Designing a minibinder against a nucleoside 2-deoxyribosyltransferase

The target is a nucleoside 2-deoxyribosyltransferase from Verrucomicrobiota, possibly one domain of a longer protein. The site lies mostly near its N-terminus, where helices and loops present a mixture of charged, polar and nonpolar side chains.

Target sequence: MKYYIASKLENHAAHNRLRDSLTAIGHTITYDWTHHGAVYRHGLERIREVAKLETLGVLNADVVIVLWPGGRGTHTELGMALGAGKPVIFISDDERHHQATTETCAFYHHPLVTRGRTVAEVPALLDRLNTTDHESPRHGGDSN

Starting binder, 63 residues: GKEELARMTIPQLSELSDELGRQAFAIKRSGDKSPAAEERYEALLDRLYDIQDEVAKQEEAAR

Structure prediction before any mutation:
């Protein structure tokens, strides 16, 4: 599958570990934002360019993986994925995000979102997404 | 410095990044917006960017 990982700079090591494990099993990242440098130190022209690249990264993905903690950009990418009808894998070890608490967000519970707690769950969750296309078989009956 | 990072392996850089990321997240979770907390957070981000750049450089060289 083609995937995009939405997270923050502070979480780039987890991003890279996930990217490496998914690449090793044949998935393809659509855009690796860890290779474009410090956005907040670039001028507005670079910021606009990054916005285009990240938007295309989300839109070209078959699945968007959200690694918590995230920020404004991460929430924006979650919203883009949902608005484009894309499945989302949302990973957070904060149980308050999975329950009806003040820390959760309605968009974490959207029908397109599959929630997990650890990055280690992601390969299996991706595999389940590939197999769910077969839950409604197109088999025609053979009647006599 | 940046020269020190260039002597580290990607696993070592990842471990350092995990520690600094935890510290940065802790500042944000605390809600502490004092000038000292903001200065510390900015310093952590500067170091995290240097680590990210070095990891990216080593990854490109390995391709």
């Amino acid at each position: 599958m083609k995937y995009y990982i939405a997270s923050k700079l502070e979480n780039h090591a987890a991003h890279n570990r996930l990217r490496d494990s998914l690449t090793a099993i044949g998935h393809t990242i659509t855009y690796d934002w860890t290779h474009h440098g410090a956005v907040y130190r670039h001028g507005l022209e670079r910021i606009r360019e990054v916005a285009k690249l990240e938007t295309l990264g989300v839109l070209n993905a078959d699945v968007v993986i959200v690694l918590w903690p995230g920020g404004r950009g991460t929430h924006t990418e979650l919203g883009m994925a949902l608005g484009a009808g894309k499945p989302v894998i949302f990973i957070s070890d904060d149980e308050r995000h999975h329950q009806a608490t003040t820390e959760t967000c309605a968009f974490y519970h959207h029908p397109l979102v599959t929630r997990g707690r650890t990055v280690a769950e992601v390969p299996a969750l991706l595999d389940r997404l590939n197999t769910t296309d077969h839950e409604s078989p197109r088999h025609g009956g053979d009647s006599n | 410095g940046k020269e020190e990072l260039a002597r580290m392996t990607i696993p070592q850089l990842s471990e350092l990044s995990d520690e600094l990321g935890r510290q940065a997240f802790a500042i944000k979770r605390s809600g502490d917006k004092s000038p000292a907390a903001e200065e510390r957070y900015e310093a952590l981000l500067d170091r995290l960017y240097d680590i990210q750049d070095e990891v990216a450089k080593q990854e490109e060289a390995a391709r």

The binder meets the site with its second and third helices. Helix 2 reaches the target's Glu10, His12, Arg17 and Pro69, while helix 3 runs across Leu9, Glu10 and His12, the stretch from Thr34 to Arg41, and Arg19. All structures and binding effects here are computed predictions, with no experimental measurement behind them. Each candidate is made by mutating the best design so far and is compared with that design.

The first candidate, S14D, ranks lower than the starting binder. The binder's Ser14, on helix 2, only grazes the target's Ala13 and Arg17. An aspartate might seem a natural partner for that arginine, but the mutant has no reliably predicted pose, so its contacts cannot tell us what goes amiss. Serine stays.

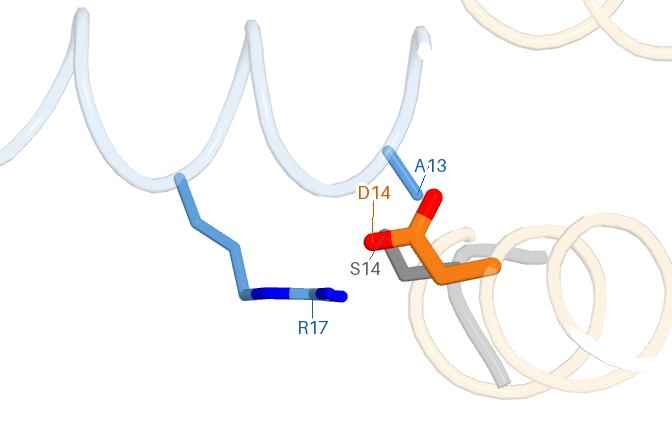
S14D beside the target's Ala13 and Arg17, with the old side chain in gray, the new one in orange and target residues in blue. The close-ups each come from a single predicted structure, whose polar contacts are dashed; only those that persist from model to model count as bonds in the text.

At the same position, S14Y leaves predicted binding about unchanged. The tyrosine rests against the target's Ala13, Asn16 and Arg17, but the binder's Ala56 loses touch with the target's His35. The gain and loss may offset each other, and the starting design is retained.

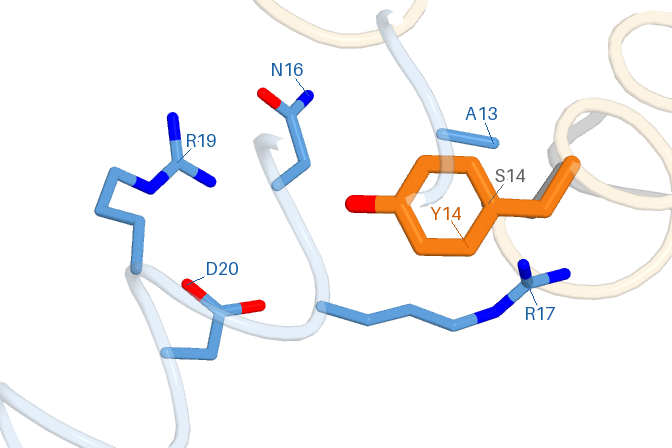
S14Y with the target's Ala13, Asn16, Arg17, Arg19 and Asp20.

Q52M, on helix 3, is predicted to strengthen binding. The binder's Gln52 lies against the target's Leu9, His12 and Thr34 and forms a hydrogen bond with the Thr34 backbone. Methionine gives up that bond, keeps those neighbours and also reaches Trp33, while the binder's Glu59 settles against the target's His35. A flexible, nonpolar chain probably suits this leucine- and ring-lined spot better than an amide does. This becomes the best design so far.

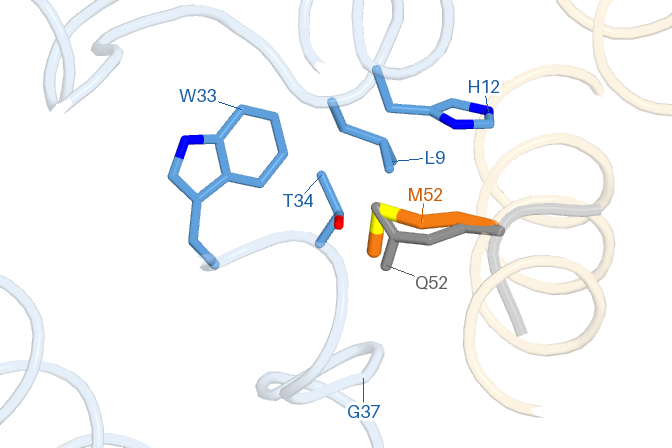
Q52M among the target's Leu9, His12, Trp33, Thr34 and Gly37.

With E60N, the ranking falls sharply. The binder's Glu60, near the end of helix 3, both leans on the target's His35 and hydrogen-bonds to it. Asparagine is shorter and uncharged, so it may be unable to do the same, although the mutant yields no trustworthy pose in which to check. Glutamate is kept.

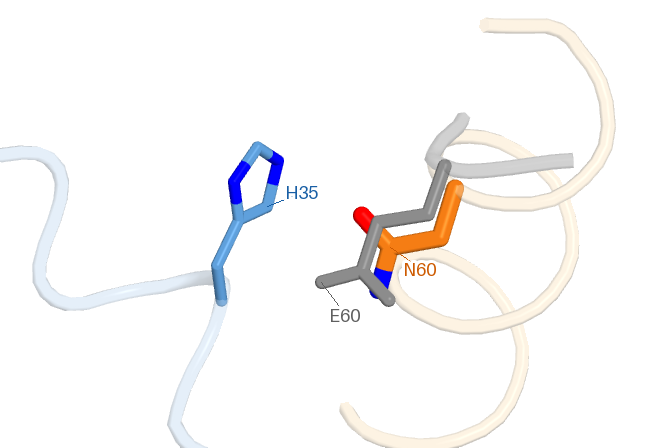
E60N next to the target's His35.

F25R, on helix 2, ranks higher. The binder's Phe25 sits against the target's Glu10 and Pro69, whereas arginine keeps only Pro69, and the binder's Leu45 also slips away from Glu10. The contacts do not explain the gain. One possibility is that a polar side chain is more comfortable than a phenyl ring beside this largely polar target loop. Arg25 is carried forward.

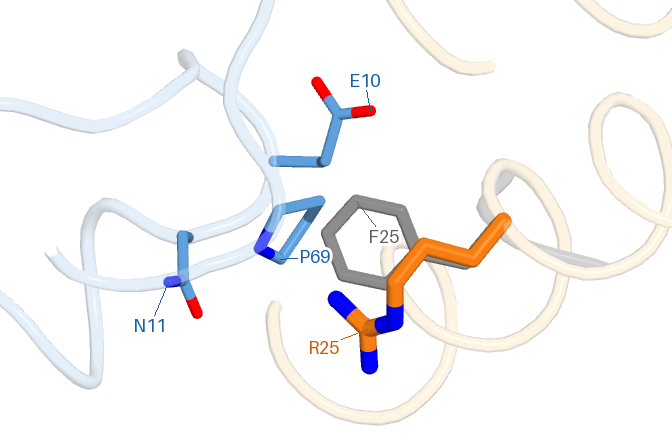
F25R near the target's Glu10, Asn11 and Pro69.

The combination S14M/L45M/D46Y/Y49M is predicted to strengthen binding. On helix 2, Met14 lies against the target's Ala13 and Asn16, where serine made only glancing contact. On helix 3, Met45 touches the target's Glu10 as well as Leu9, and Met49 keeps the old tyrosine's contacts with Leu9, Ala38 and Tyr40 while adding Arg41. The binder's Tyr46 gives up the aspartate's hydrogen bond to the target's Tyr40 and merely brushes Arg41.

Neighbours adjust too. The binder's Arg25 now rests on the target's Glu10 and bonds to its backbone, and the binder's Asp18 meets Ala13, although its Ser17 no longer leans on His12. Pliable methionines may mould well to this uneven surface, but no single mutation can take the credit. All four enter the best design so far.

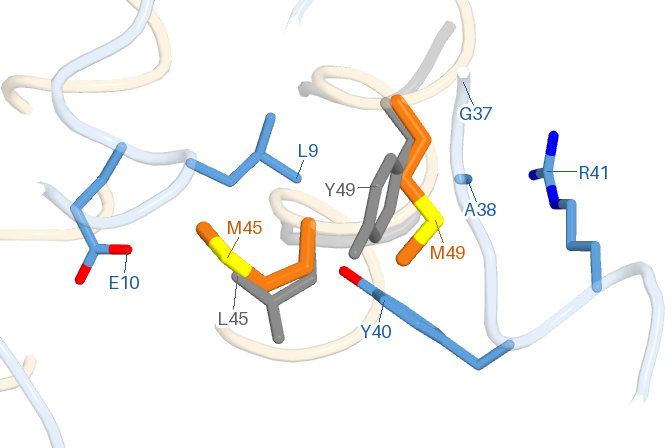
Y49M and L45M with the target's Leu9, Glu10, Gly37, Ala38, Tyr40 and Arg41.

Y41L ranks far lower. The binder's Tyr41, on helix 3, hydrogen-bonds to the target's Glu10; leucine has no hydroxyl to offer and makes no lasting contact. The binder's Arg25 also stops resting on Glu10. Its Lys28 gains a salt bridge there, but comes close to the like-charged target Lys8. The tyrosine's bond looks like an important anchor, and it is preserved.

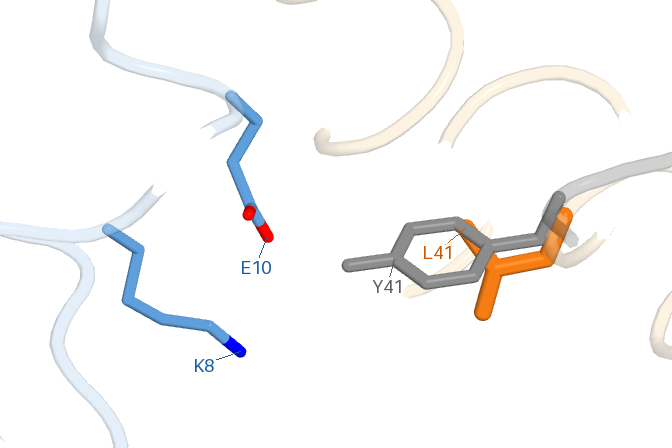
Y41L near the target's Lys8 and Glu10.

A large drop in predicted binding follows M52Y. The binder's Met52 is surrounded by the target's Leu9, His12, Trp33, Thr34 and Gly37, and with tyrosine in its place no dependable pose emerges. A broad, rigid ring probably cannot fit where a slender chain can bend. Met52 remains.

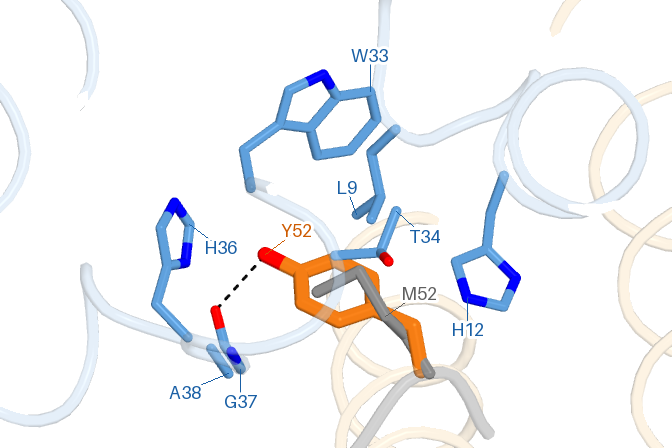
M52Y among the target's Leu9, His12, Trp33, Thr34, His36, Gly37 and Ala38.

M14Y is predicted to weaken binding. Locally, tyrosine looks attractive: it keeps methionine's contacts with the target's Ala13 and Asn16, reaches Arg17 and hydrogen-bonds to Asn16, while the binder's Ser17 leans on His12 again. Further along helix 2, however, Asp18 loses the target's Ala13, and Arg25 loses both its packing and its backbone bond with the target's Glu10. The ring may be shifting the helix, so methionine is retained.

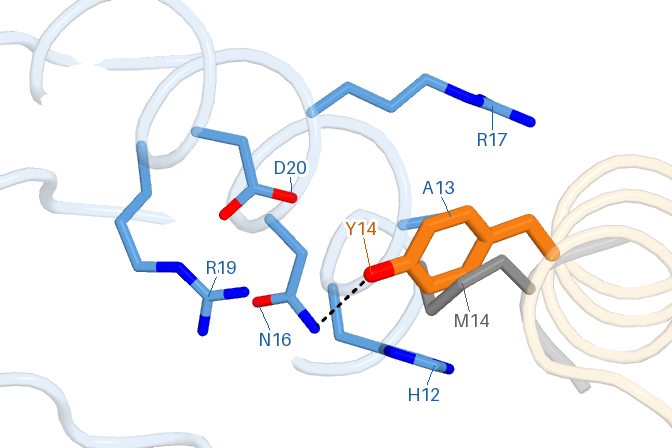
M14Y with the target's His12, Ala13, Asn16, Arg17, Arg19 and Asp20.

The candidate carrying V55Q ranks lower. The binder's Val55, on helix 3, sits against the target's His12, whereas glutamine only skims His12, Asn16 and Arg19. A compact nonpolar contact with the histidine seems to be worth more than loose polar ones, and valine stays.

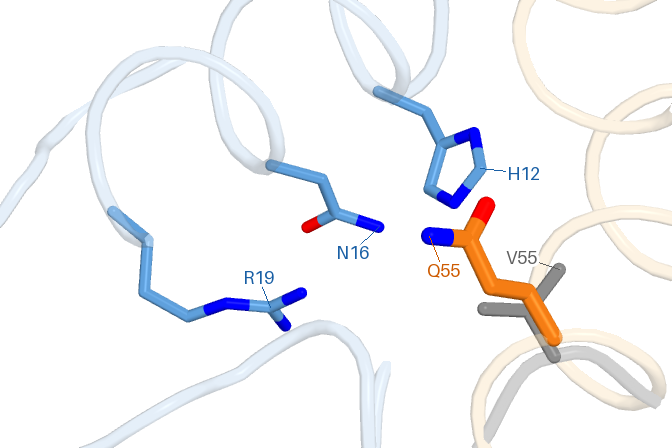
V55Q beside the target's His12, Asn16 and Arg19.

For M45F, the prediction is weaker binding. The binder's Met45 spans the target's Leu9 and Glu10, but phenylalanine touches only Leu9. Losing Glu10 may account for the drop in this version of the binder, and the mutation is dropped.

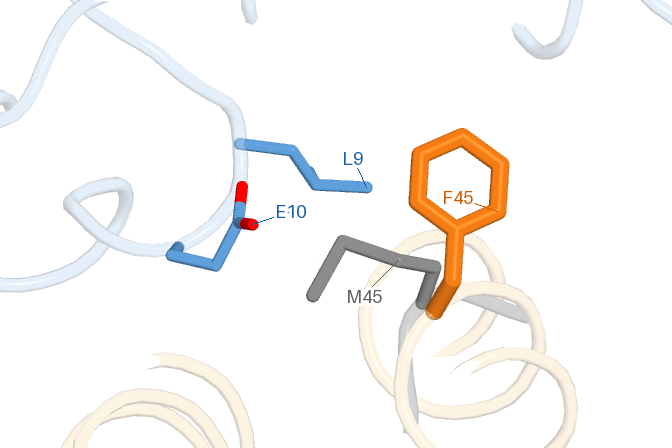
M45F with the target's Leu9 and Glu10.

M14Q/Y46I/D50M/D53M ranks much lower. The binder's Gln14 keeps contact with the target's Ala13 and trades packing on Asn16 for a hydrogen bond. Ile46, like the tyrosine before it, hardly meets the target's Arg41. Met50 forfeits the salt bridge that Asp50 made with that arginine and finds no steady partner, while Met53 lies against the target's Gly37 and Ala38, which aspartate only grazed.

Elsewhere, the binder's Asp18 loses the target's Ala13, its Arg25 loses hold of Glu10, and its Arg29 approaches the like-charged target Arg96. The missing salt bridge is a plausible cause, but the effects cannot be separated. None of these mutations is kept.

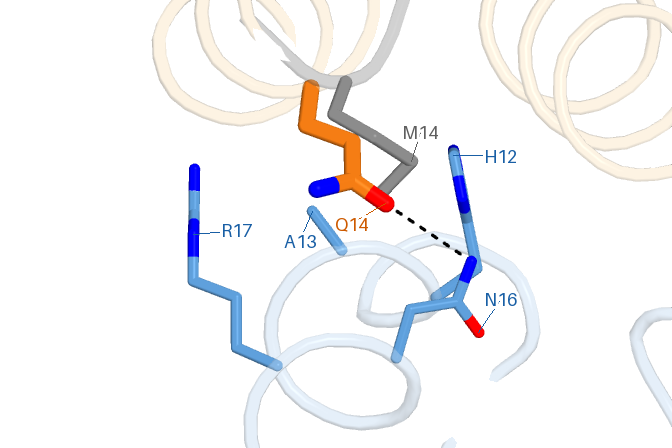
M14Q with the target's His12, Ala13, Asn16 and Arg17.

V55Y is predicted to weaken binding. Tyrosine preserves valine's contact with the target's His12 and adds Asn16, so the contacts alone do not account for the result. Since glutamine also ranks lower here, the position may simply prefer a small side chain. The binder keeps Val55.

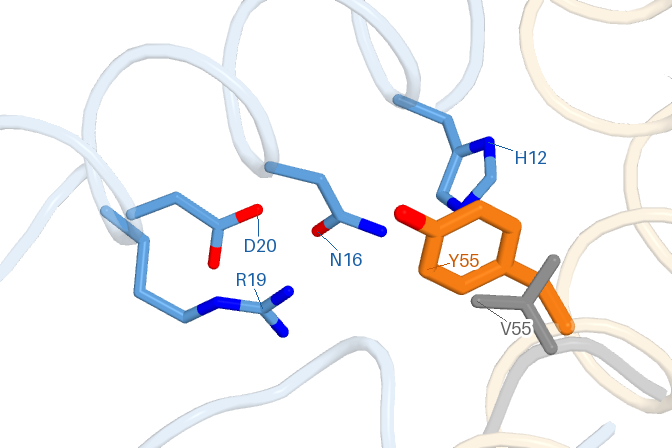
V55Y near the target's His12, Asn16, Arg19 and Asp20.

Shortening a helix 3 side chain with L48V lowers the ranking considerably. The binder's Leu48 covers the target's Leu9 and Glu10, and valine reaches only Glu10. On helix 2, Asp18 loses the target's Ala13, and Arg25 loses its hydrogen bonds to the target's Asn11 and the Glu10 backbone. The leucine-to-leucine contact probably helps seat both helices, so Leu48 stays.

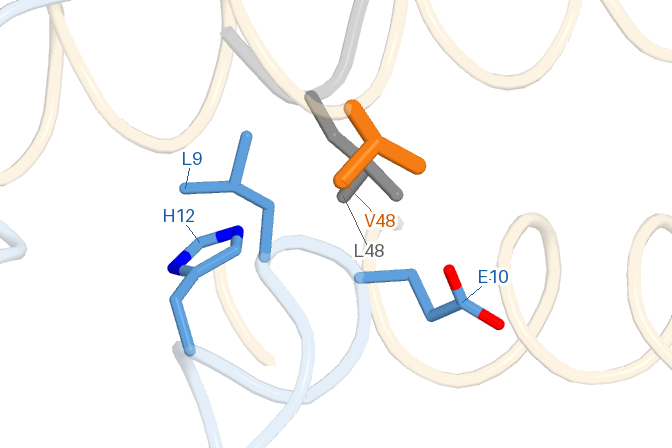
L48V with the target's Leu9, Glu10 and His12.

R25N is predicted to strengthen binding. The binder's Arg25 hydrogen-bonds to the target's Asn11 and the Glu10 backbone while lying against Glu10 and Pro69. Asparagine retains that packing and the Asn11 bond, and exchanges the backbone bond for one to Lys8. The gain comes despite a lost salt bridge between the binder's Arg29 and the target's Asp93. A neutral amide can accept a hydrogen bond from lysine, which arginine would repel, and this may make it the better polar partner for the loop. Asn25 joins the best design so far.

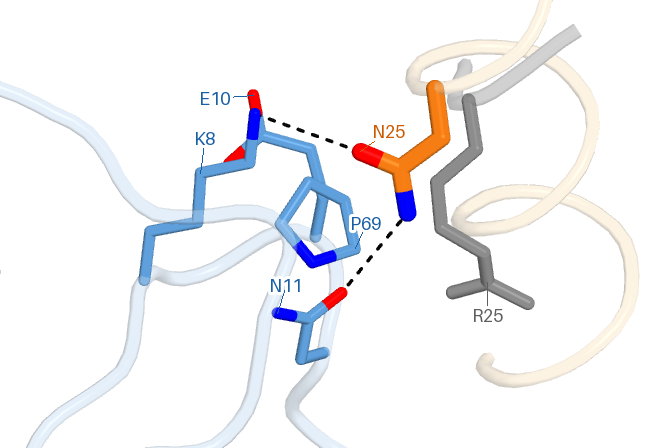
R25N among the target's Lys8, Glu10, Asn11 and Pro69.

Next door, A24R ranks far lower. The binder's Ala24 is only just in touch with the target's Glu10. Arginine offers the opposite charge to that glutamate, yet no credible pose is found for the mutant. There may be too little room for it, and alanine is retained.

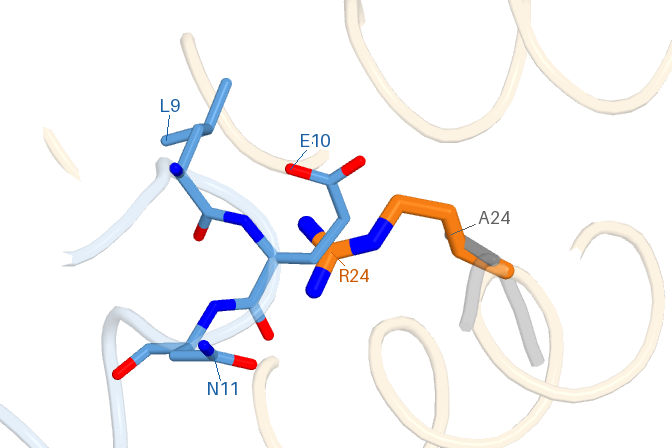
A24R, laid onto the earlier design's pose, with the target's Leu9, Glu10 and Asn11.

M45F, now in the presence of Asn25, ranks about level with the best design so far. Phenylalanine again keeps the target's Leu9 and loses Glu10, and the binder's Asn25 stops resting on Glu10 too. This time, though, the ring also reaches the target's Tyr40, which may compensate. The same mutation can fare differently as its surroundings change. With nothing gained, Met45 stays.

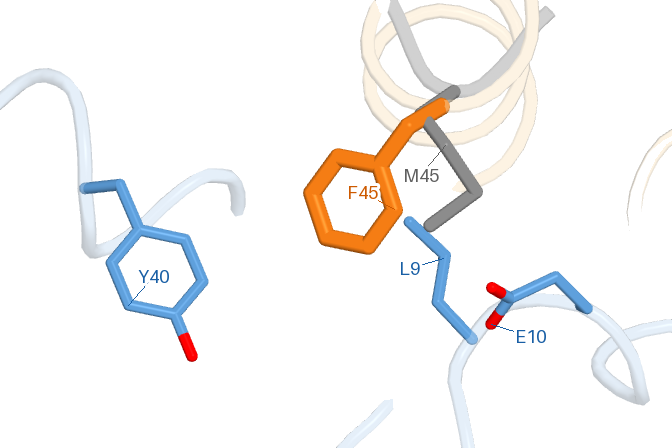
M45F with the target's Leu9, Glu10 and Tyr40.

Y46F makes no appreciable difference to predicted binding. Either ring at this binder position only brushes the target's Arg41, so the hydroxyl appears to contribute little. Tyr46 is left in place.

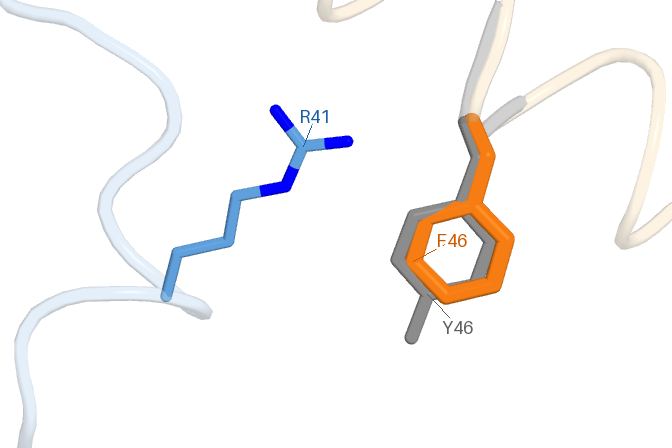
Y46F beside the target's Arg41.

A24H is predicted to weaken binding greatly. Histidine presses against the target's Glu10, which alanine only grazes. Meanwhile the binder's Met14 moves off the target's His12 and Asn16 onto Arg17, its Asp18 loses Ala13, and its Lys28 nears the like-charged target Lys8. Taken with A24R, this suggests that bulk at position 24 displaces helix 2. The mutation is not adopted.

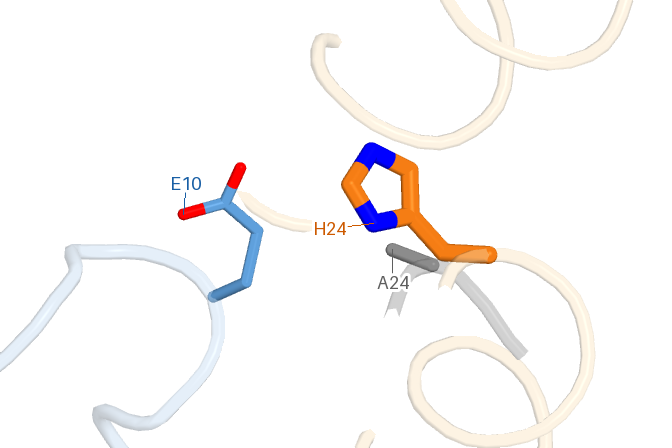
A24H next to the target's Glu10.

The overall best design carries S14M/F25N/L45M/D46Y/Y49M/Q52M. It ranks far higher than the starting binder, and its interface is predicted with confidence.

Final sequence: GKEELARMTIPQLMELSDELGRQANAIKRSGDKSPAAEERYEALMYRLMDIMDEVAKQEEAAR

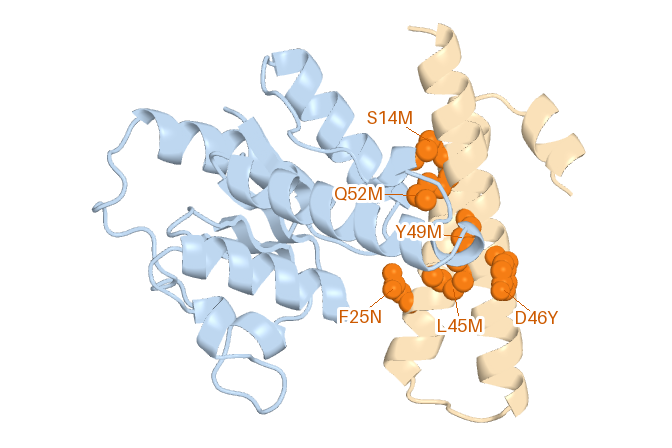
The whole final complex, with the target in pale blue, the binder in pale orange and the side chains that differ from the start as orange spheres.

The predictions favor a nonpolar core on helix 3, centred on the target's Leu9 and His12. This means a full-length leucine at binder position 48, a flexible methionine at 52 that reaches the target's Trp33, and a compact valine at 55. Methionines at 45 and 49 extend this core, and one at 14 covers the target's Ala13 and Asn16, though these three arrived together and their individual shares are uncertain. Position 46 accepts tyrosine or phenylalanine.

Around the core, the predictions favor well-placed polar groups: the binder's Tyr41 for the target's Glu10, Asn25 for Lys8 and Asn11, and Glu60 for His35. The final model also pairs the binder's Ser17 with the target's His12, Asp18 with Arg17, Asp50 with Arg41, and Glu59 with Arg19 and His35, although none of these binder residues was mutated alone.

The changes predicted to be best avoided are bulk at binder positions 24 and 55, a tyrosine ring at 52, a shorter side chain at 48, aspartate at 14, and loss of the hydrogen-bonding residues at 41 and 60. Extra contact at one position is no assurance of better predicted binding, particularly when it loosens the binder's hold on the target's loop from Lys8 to Asn11.